# Designing a binder for the edge strand of YpeA: a worked example

Target, the acetyltransferase YpeA from Pseudomonadota: MLGERIVGTVMGGYDGHRGWLYSLAVDESLRRHGIGTRLVAHVEHALTGLGCPKLNLQVLSTKAEVRAFYEALGYRADAVISLGKRLDALADPVPAG

Starting design, a 94-residue minibinder: GPGAAEQYMTLAAVRERRDRGGEPEFELEGNVEIEDLPPSELPSVARLLRQALRDHDQDYPDPASPPPPTVAEQRAEILALLARIRERARRLAQ

Folding the sequences together gives this model.
Amino acid sequence: MLGERIVGTVMGGYDGHRGWLYSLAVDESLRRHGIGTRLVAHVEHALTGLGCPKLNLQVLSTKAEVRAFYEALGYRADAVISLGKRLDALADPVPAG
Amino acid sequence: GPGAAEQYMTLAAVRERRDRGGEPEFELEGNVEIEDLPPSELPSVARLLRQALRDHDQDYPDPASPPPPTVAEQRAEILALLARIRERARRLAQ
Repeated sequence: MLGERIVGTVMGGYDGHRGWLYSLAVDESLRRHGIGTRLVAHVEHALTGLGCPKLNLQVLSTKAEVRAFYEALGYRADAVISLGKRLDALADPVPAG
Repeated sequence: GPGAAEQYMTLAAVRERRDRGGEPEFELEGNVEIEDLPPSELPSVARLLRQALRDHDQDYPDPASPPPPTVAEQRAEILALLARIRERARRLAQ
């Protein structure tokens, strides 16, 4: 049996307007081997080939090490904040038709 | 018309290959299909997807403060990939 195994994964997407990178995971025992960097670089290259002008991702503000990883790769925070309102928490009763 | 990009999603992965007594080598595959993976790799990709799911749920623990829509879609995509792995493992066991 060969000793091959998957040690890192990432997902990338392009919705026709912006690219998105998400779900980067690297085997903990293999951190600092450049696996995450290679995965991110691959997504950047693939989306560039599709004509994608910008690759977005989200990191919780409390995750400084994750933020530093992406900043070292050239990602910068956008000058925006994210706001949301749930509309499905109190569904209105449907009147009898 | 021009080659406008359609909606695109990909799973990329890195393999570890180890020679006898040698240093590990790492190989990137840029578009992984769960159904085409060597069966021996299914457990490790599942572990990484479950790690990503745990990280997501740790990052967004409060149902009263839902994540942005793109992050909610990310969780659903992880779950869909895990479901494809389970289905493939079931077929391989037959």

Start with the target's R5. This positive residue opens a strand running to M11, and the binder's strand 1 lines up beside it, backbone to backbone. In the starting design, the binder's E16 forms a salt bridge with R5, while its neighbor R17 does the same with the target's E4. Further along, the site turns greasy: V7, I35 and L39 lie near the binder's V14, and L47 and L50 near its Y8. The binder's helix 1 covers I6, and its helix 2 reaches W20 and Y22.

Every structure and every verdict on binding here is computed; nothing has been measured. Each round tests replacements on the parent sequence, the best design so far.

## 1. A5T and R15P

Q: A5 sits in a loop without steady target contact, and R15 lies in strand 1. What do A5T and R15P do together?

A: The model sees about the same likelihood of binding, so the parent sequence stays. R15 packs against the target's I6; P15 has no steady contact, and T5 only grazes Y14 and D15. The pose also shifts: the binder's Y8 pairs with G12 instead of Y14, E6 takes up Y14, and T10 loses G12. These gains and losses may roughly cancel.

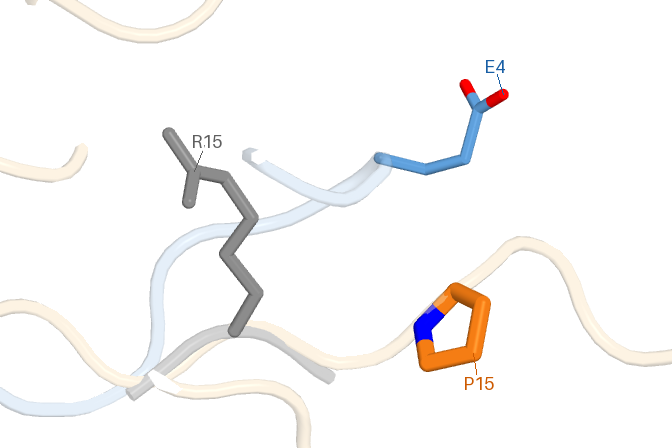
Close-up of R15P, with the old side chain gray, the new one orange and the target's E4 blue; the old binder is laid onto the new pose. These views use one predicted model apiece and draw its polar contacts as dashes; some don't hold up in repeat predictions, and the text doesn't count them.

## 2. M9R and V45L

Q: M9 is in strand 1 and V45 in helix 1. Does the pair M9R and V45L help?

A: Yes: the new design is more likely to bind, by the model, and both replacements carry forward. R9 keeps only light contact with the target's G12 and G13, losing M9's touch on Y22. L45 still packs on I6, as V45 did. A larger greasy side chain may suit I6 better, though the round doesn't separate the two replacements.

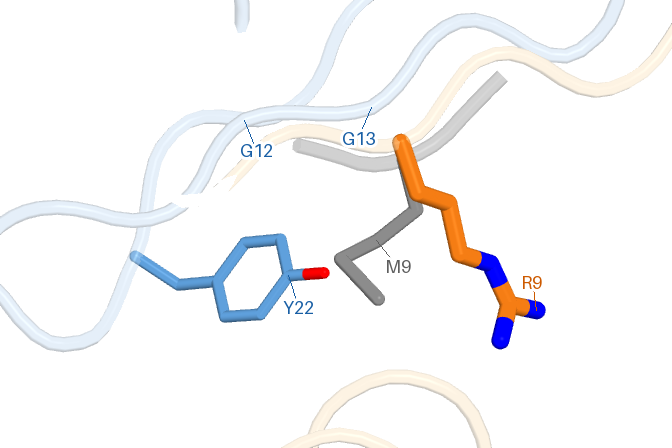
Close-up of M9R, with the target's G12, G13 and Y22.

## 3. F26W and D55E

Q: F26, in strand 2, packs against V7, L30, H33 and I35. D55, in helix 1, has no steady contact. What follows from F26W with D55E?

A: By the model, this design is much less likely to bind, and the parent sequence is kept. Yet W26 holds all four packing contacts and the backbone hydrogen bond to the target's R38, while E55 merely brushes L24 and K63. The contacts don't explain the large drop.

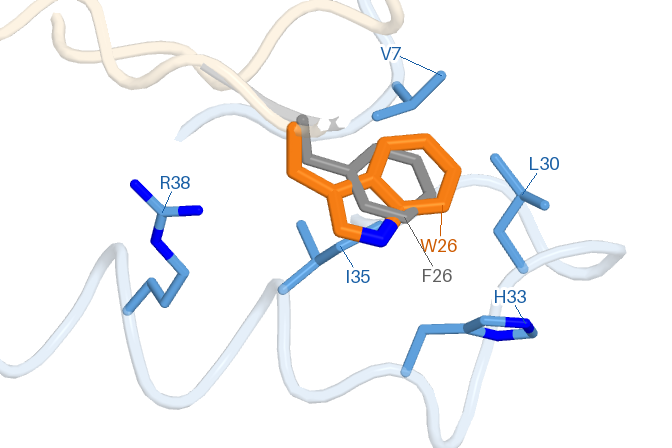
Close-up of F26W, with the target's V7, L30, H33, I35 and R38.

## 4. F26W and P38R

Q: What if F26W is paired instead with P38R, in a loop that has no steady target contact?

A: Less likely to bind, by the model; neither replacement is kept. W26 now packs only on H33 and I35, losing V7 and L30. R38 of the binder gains packing on the target's L2, but elsewhere Q51 loses its hydrogen bond to the backbone of V26. The thinner greasy contact around W26 may contribute.

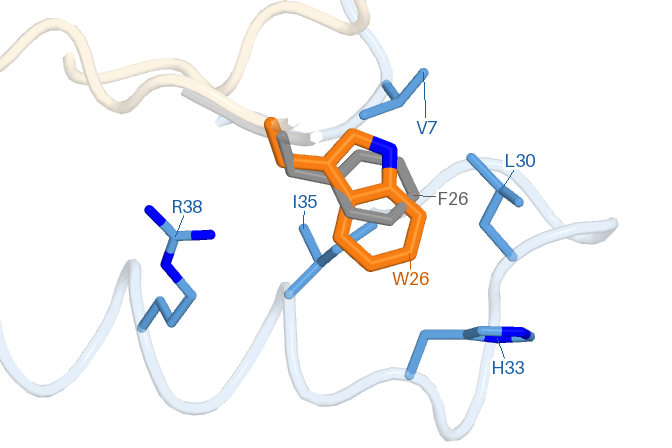
Close-up of F26W alongside P38R, with the target's V7, L30, H33, I35 and R38.

## 5. R17D and E27R

Q: R17 ends strand 1, lightly touching the target's E4; E27 sits in strand 2, near R38. Can R17D and E27R trade the charges?

A: The model rates the result much less likely to bind, so the parent sequence stands. R27 does form a salt bridge with E4, but D17 places a negative charge near that same negative residue. Contacts from S44 to R5 and from L48 to T9 also go. Repulsion between D17 and E4 is a plausible part of the cost.

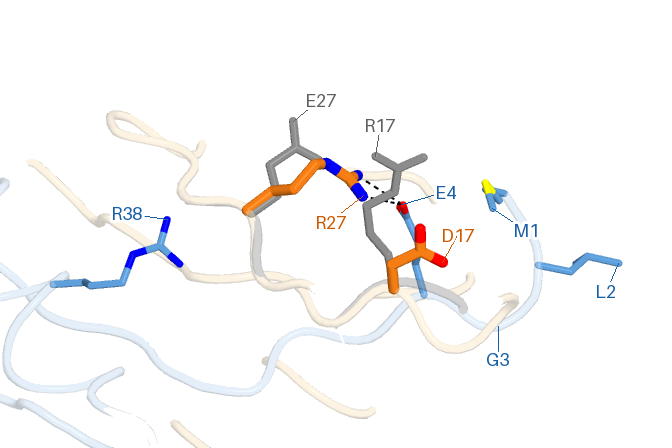
Close-up of R17D and E27R, with the target's M1, L2, G3, E4 and R38.

## 6. L28A and E77D

Q: L28, in strand 2, packs on R38, L39 and H42. E77, in helix 2, packs on M11 and Y22 and hydrogen-bonds to Y22. How do L28A and E77D fare?

A: Much less likely to bind, by the model, and not carried forward. A28 reaches only H42. D77 keeps the hydrogen bond to Y22 but loses M11, and the backbone hydrogen bond from G30 to H42 disappears. Alanine's small size probably leaves less greasy contact here, although E77D may share the blame.

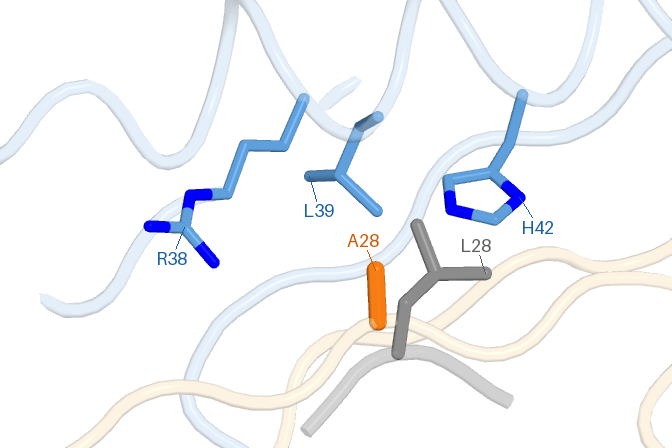
Close-up of L28A, with the target's R38, L39 and H42.

## 7. A12F and R15Q

Q: A12 pairs with V10 through its backbone in strand 1. Would a large aromatic there help, in A12F with R15Q?

A: By the model the design becomes much less likely to bind; the parent sequence remains. F12 keeps the pairing and adds packing on V10, H42, V43 and A46, while Q15 touches the target as lightly as R15. But T10 loses G12, and G30 loses its hydrogen bond to H42. Phenylalanine may simply be too bulky for this spot.

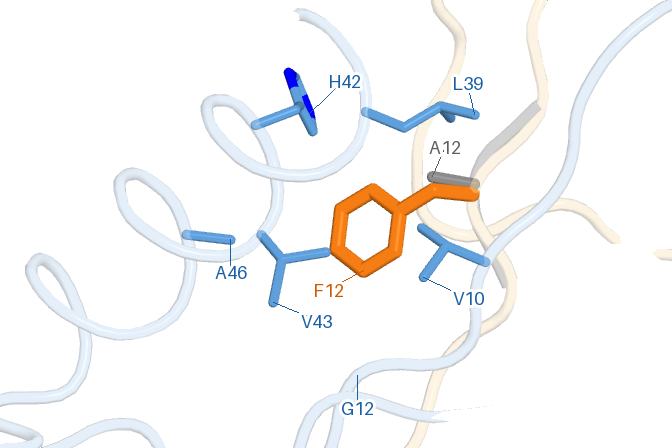
Close-up of A12F, with the target's V10, G12, L39, H42, V43 and A46.

## 8. P38E and L45V

Q: What happens when L45 in helix 1 returns to valine, as L45V, together with P38E in the loop?

A: A much lower likelihood of binding, by the model, so neither is adopted. V45 still packs on I6, and E38 has no steady contact. D62 gains a salt bridge with the target's R86, but L48 loses T9. The smaller valine may fill the space near I6 less well, though P38E could also matter.

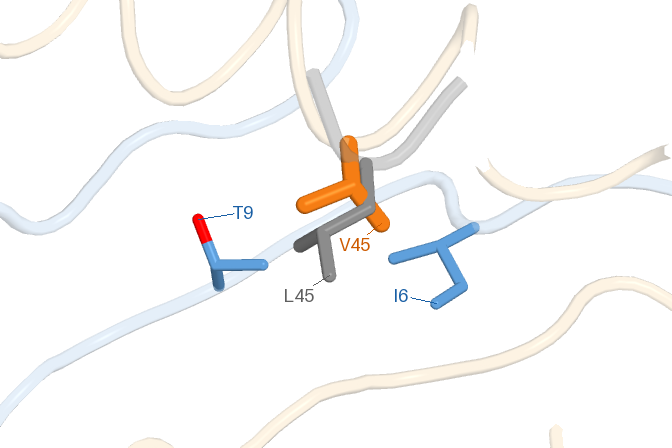
Close-up of L45V, with the target's I6 and T9.

## 9. V14E and R15P

Q: V14, in strand 1, packs on V7, I35 and L39. Can V14E, alongside R15P, exploit nearby R5?

A: It finds R5 but is much less likely to bind, by the model; the parent sequence is unchanged. E14 forms a salt bridge with R5, yet loses I35 and L39, and P15 only grazes E4. The pose shifts too, with Y8 pairing with G12 rather than Y14. A charged side chain probably suits this greasy patch poorly.

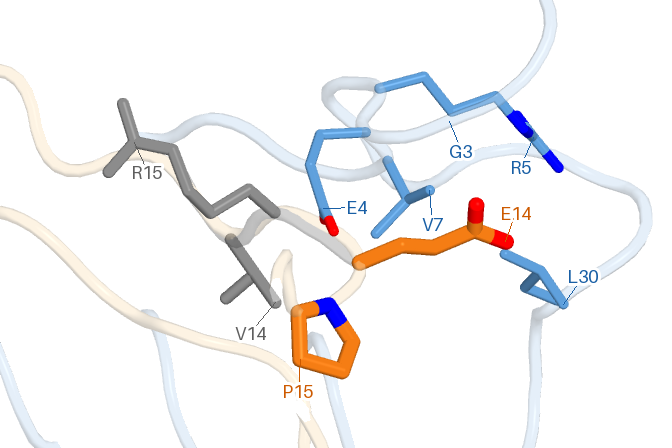
Close-up of V14E and R15P, with the target's G3, E4, R5, V7 and L30; the old binder is laid onto the new pose.

## 10. D55E and T70I

Q: T70, at helix 2, lightly touches W20. What does T70I do, joined by D55E in helix 1?

A: The design is more likely to bind, by the model, and both replacements join the parent sequence. I70 packs firmly on W20, and its neighbor V71 gains Q58. E55 makes only light contacts with L24, R31 and K63. Greasy isoleucine is likely a better partner for the aromatic W20 than threonine.

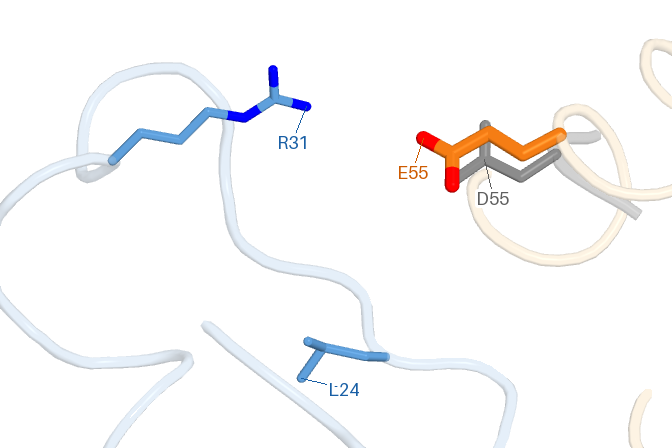
Close-up of D55E, with the target's L24 and R31.

## 11. F26W and Q74A

Q: F26W returns, now with Q74A in helix 2, where Q74 packs on Y22. What does the model say?

A: Binding becomes more likely, by the model, so both are carried forward. W26 keeps V7, L30, H33 and I35 but loses the backbone hydrogen bond to R38. A74 still packs on Y22, and Q51 gains A25, though L28 loses R38 and L39. Small, nonpolar alanine may suit Y22 better than polar glutamine; the round can't isolate that effect.

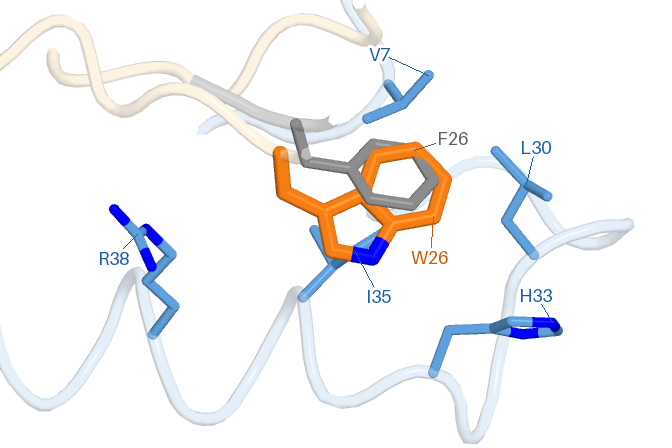
Close-up of F26W alongside Q74A, with the target's V7, L30, H33, I35 and R38.

## 12. Y8E and D62A

Q: Y8, in strand 1, packs on L47 and L50; D62, in a loop, holds a salt bridge with R86. What do Y8E and D62A change?

A: They make binding less likely, by the model, and are dropped. E8 keeps its backbone pairing with Y14 but loses L47, while A62 loses the salt bridge. R9 gains a hydrogen bond to Y22. Trading an aromatic for a charge beside leucines probably hurts, as may losing D62's charge.

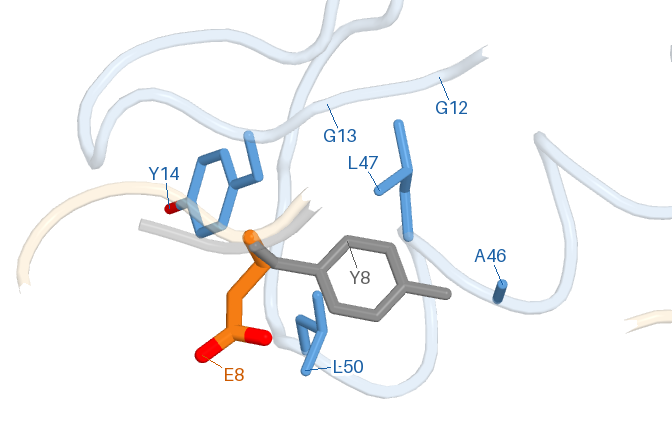
Close-up of Y8E, with the target's G12, G13, Y14, A46, L47 and L50.

## 13. E16W and L45M

Q: E16 carries the strand 1 salt bridge to R5. Can E16W, with L45M in helix 1, replace it?

A: About as likely to bind as before, by the model; the parent sequence stays. W16 loses the salt bridge but keeps the backbone pairing and packing on R5, and adds V7. M45 keeps I6 and adds T9. The extra packing may offset the lost charge pair.

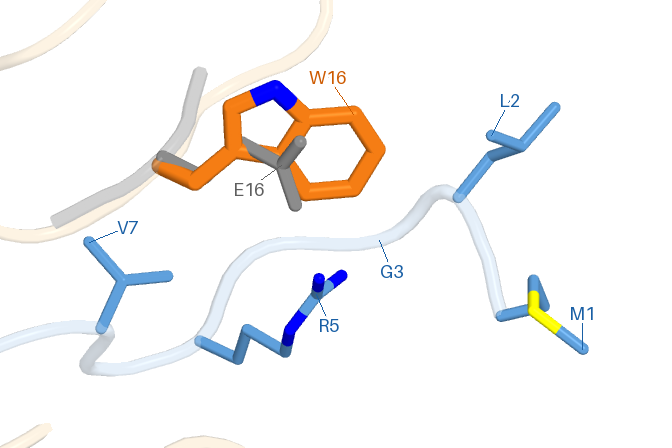
Close-up of E16W, with the target's M1, L2, G3, R5 and V7.

## 14. S40N and A74L

Q: Would a bigger greasy side chain in helix 2, A74L, do more, together with S40N in helix 1?

A: No, the design is less likely to bind, by the model, and neither is kept. L74 adds M11 to Y22, and N40's side chain hydrogen-bonds to the backbone of E4. The only listed loss is A12's packing on H42. These contacts don't account for the drop.

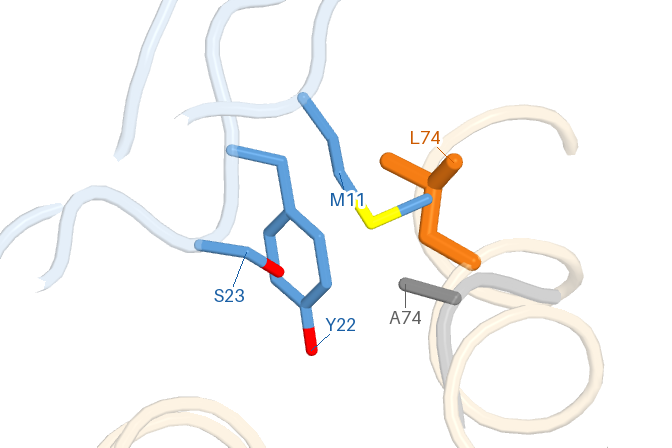
Close-up of A74L, with the target's M11, Y22 and S23.

## 15. R15P and Q58L

Q: How does R15P behave with Q58L, in helix 1, where Q58 brushes L60 and K63?

A: The model finds it less likely to bind, leaving the parent sequence in place. P15 packs on I6, and L58 touches only L60. Two hydrogen bonds vanish elsewhere: G30 to H42, and Q51 to the backbone of V26. Their loss may matter, but neither replacement can be singled out.

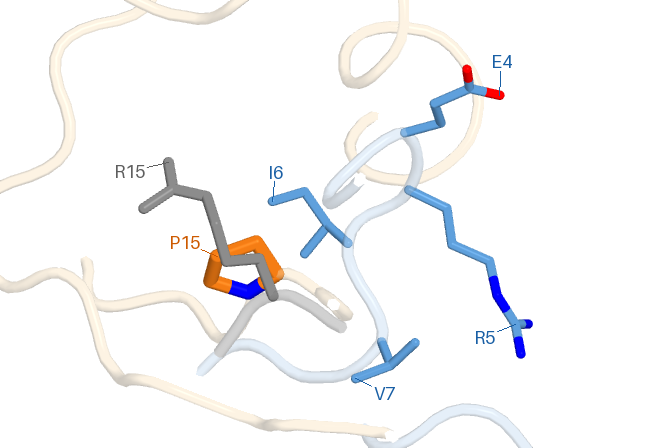
Close-up of R15P, with the target's E4, R5, I6 and V7.

## 16. A12V and V14A

Q: Can strand 1 shift its bulk from one position to another, through A12V and V14A?

A: The likelihood of binding is about unchanged, by the model, so the parent sequence is retained. V12 adds V10 and L39 to H42; A14 loses V7 and I35 but keeps L39. Both keep their backbone pairing. Greasy contact gained at one position may balance that lost at the other.

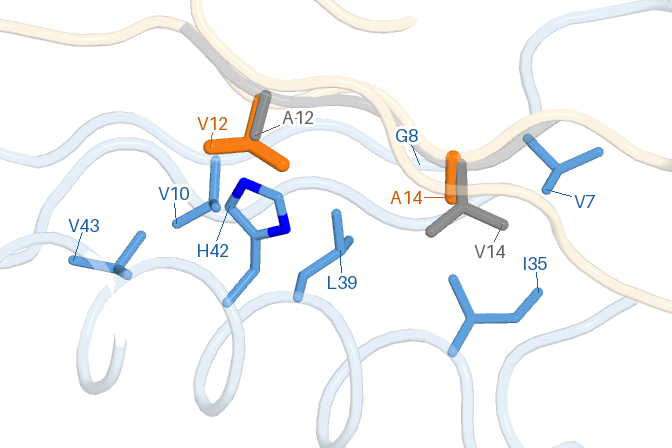
Close-up of V14A and A12V, with the target's V7, G8, V10, I35, L39, H42 and V43.

## 17. D62E and V71P

Q: V71, in helix 2, packs on W20 and Y22. What comes of V71P with D62E?

A: A design much less likely to bind, by the model, and not adopted. P71 loses both aromatics and packs on Q58 instead. E62 loses the salt bridge with R86, despite keeping the negative charge. Losing contact with W20 and Y22 probably costs something, but the two replacements aren't separated.

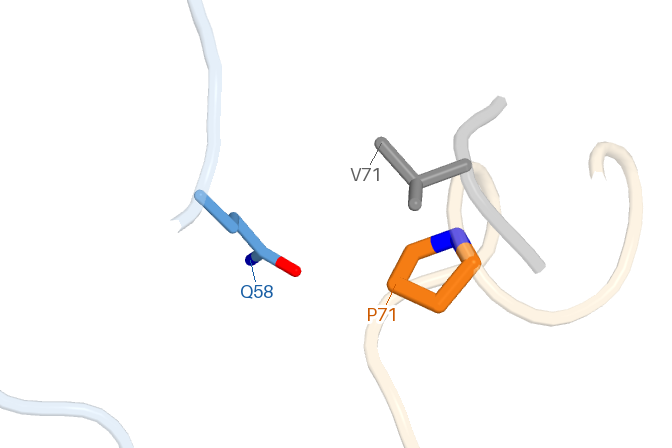
Close-up of V71P, with the target's Q58; the old binder is laid onto the new pose.

## The overall best

The best design is the parent sequence left by round 11. It carries M9R, V45L, D55E, T70I, F26W and Q74A: GPGAAEQYRTLAAVRERRDRGGEPEWELEGNVEIEDLPPSELPSLARLLRQALREHDQDYPDPASPPPPIVAEARAEILALLARIRERARRLAQ

By the model, it is much more likely to bind than the starting design.

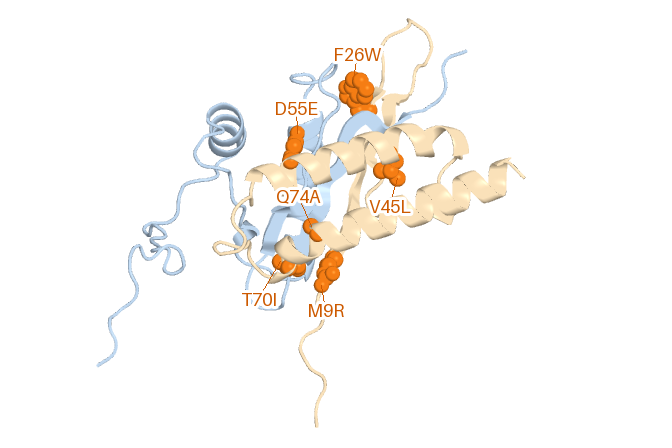
The whole final complex, target pale blue and binder pale orange, with the side chains that differ from the start as orange spheres.

## What this target wants from a binder

The predictions favor a strand paired along R5 to Y14. At its charged end, they favor positive R17 near E4; the round with D17 does much worse. E16 suits R5, but tryptophan there, tested with L45M, comes out even.

Over the greasy patch, keep position 14 nonpolar: alanine is tolerated alongside A12V, while glutamate fails alongside R15P. Position 12 accepts alanine or valine, but the round with phenylalanine does badly. Aromatic Y8 and greasy L28 look worth keeping, though each was tested with a partner. R15P never helps in three pairings.

On helix 1, leucine at 45 is favored over valine facing I6, and methionine seems tolerable. On helix 2, isoleucine at 70 and valine at 71 suit W20, while small alanine at 74 suits Y22. D62 can pair with R86, and both rounds that remove that salt bridge do worse.

Position 26 calls for caution. Tryptophan does worse in two pairings and better in a third, on a changed parent sequence, so the predictions favor an aromatic there without settling which one.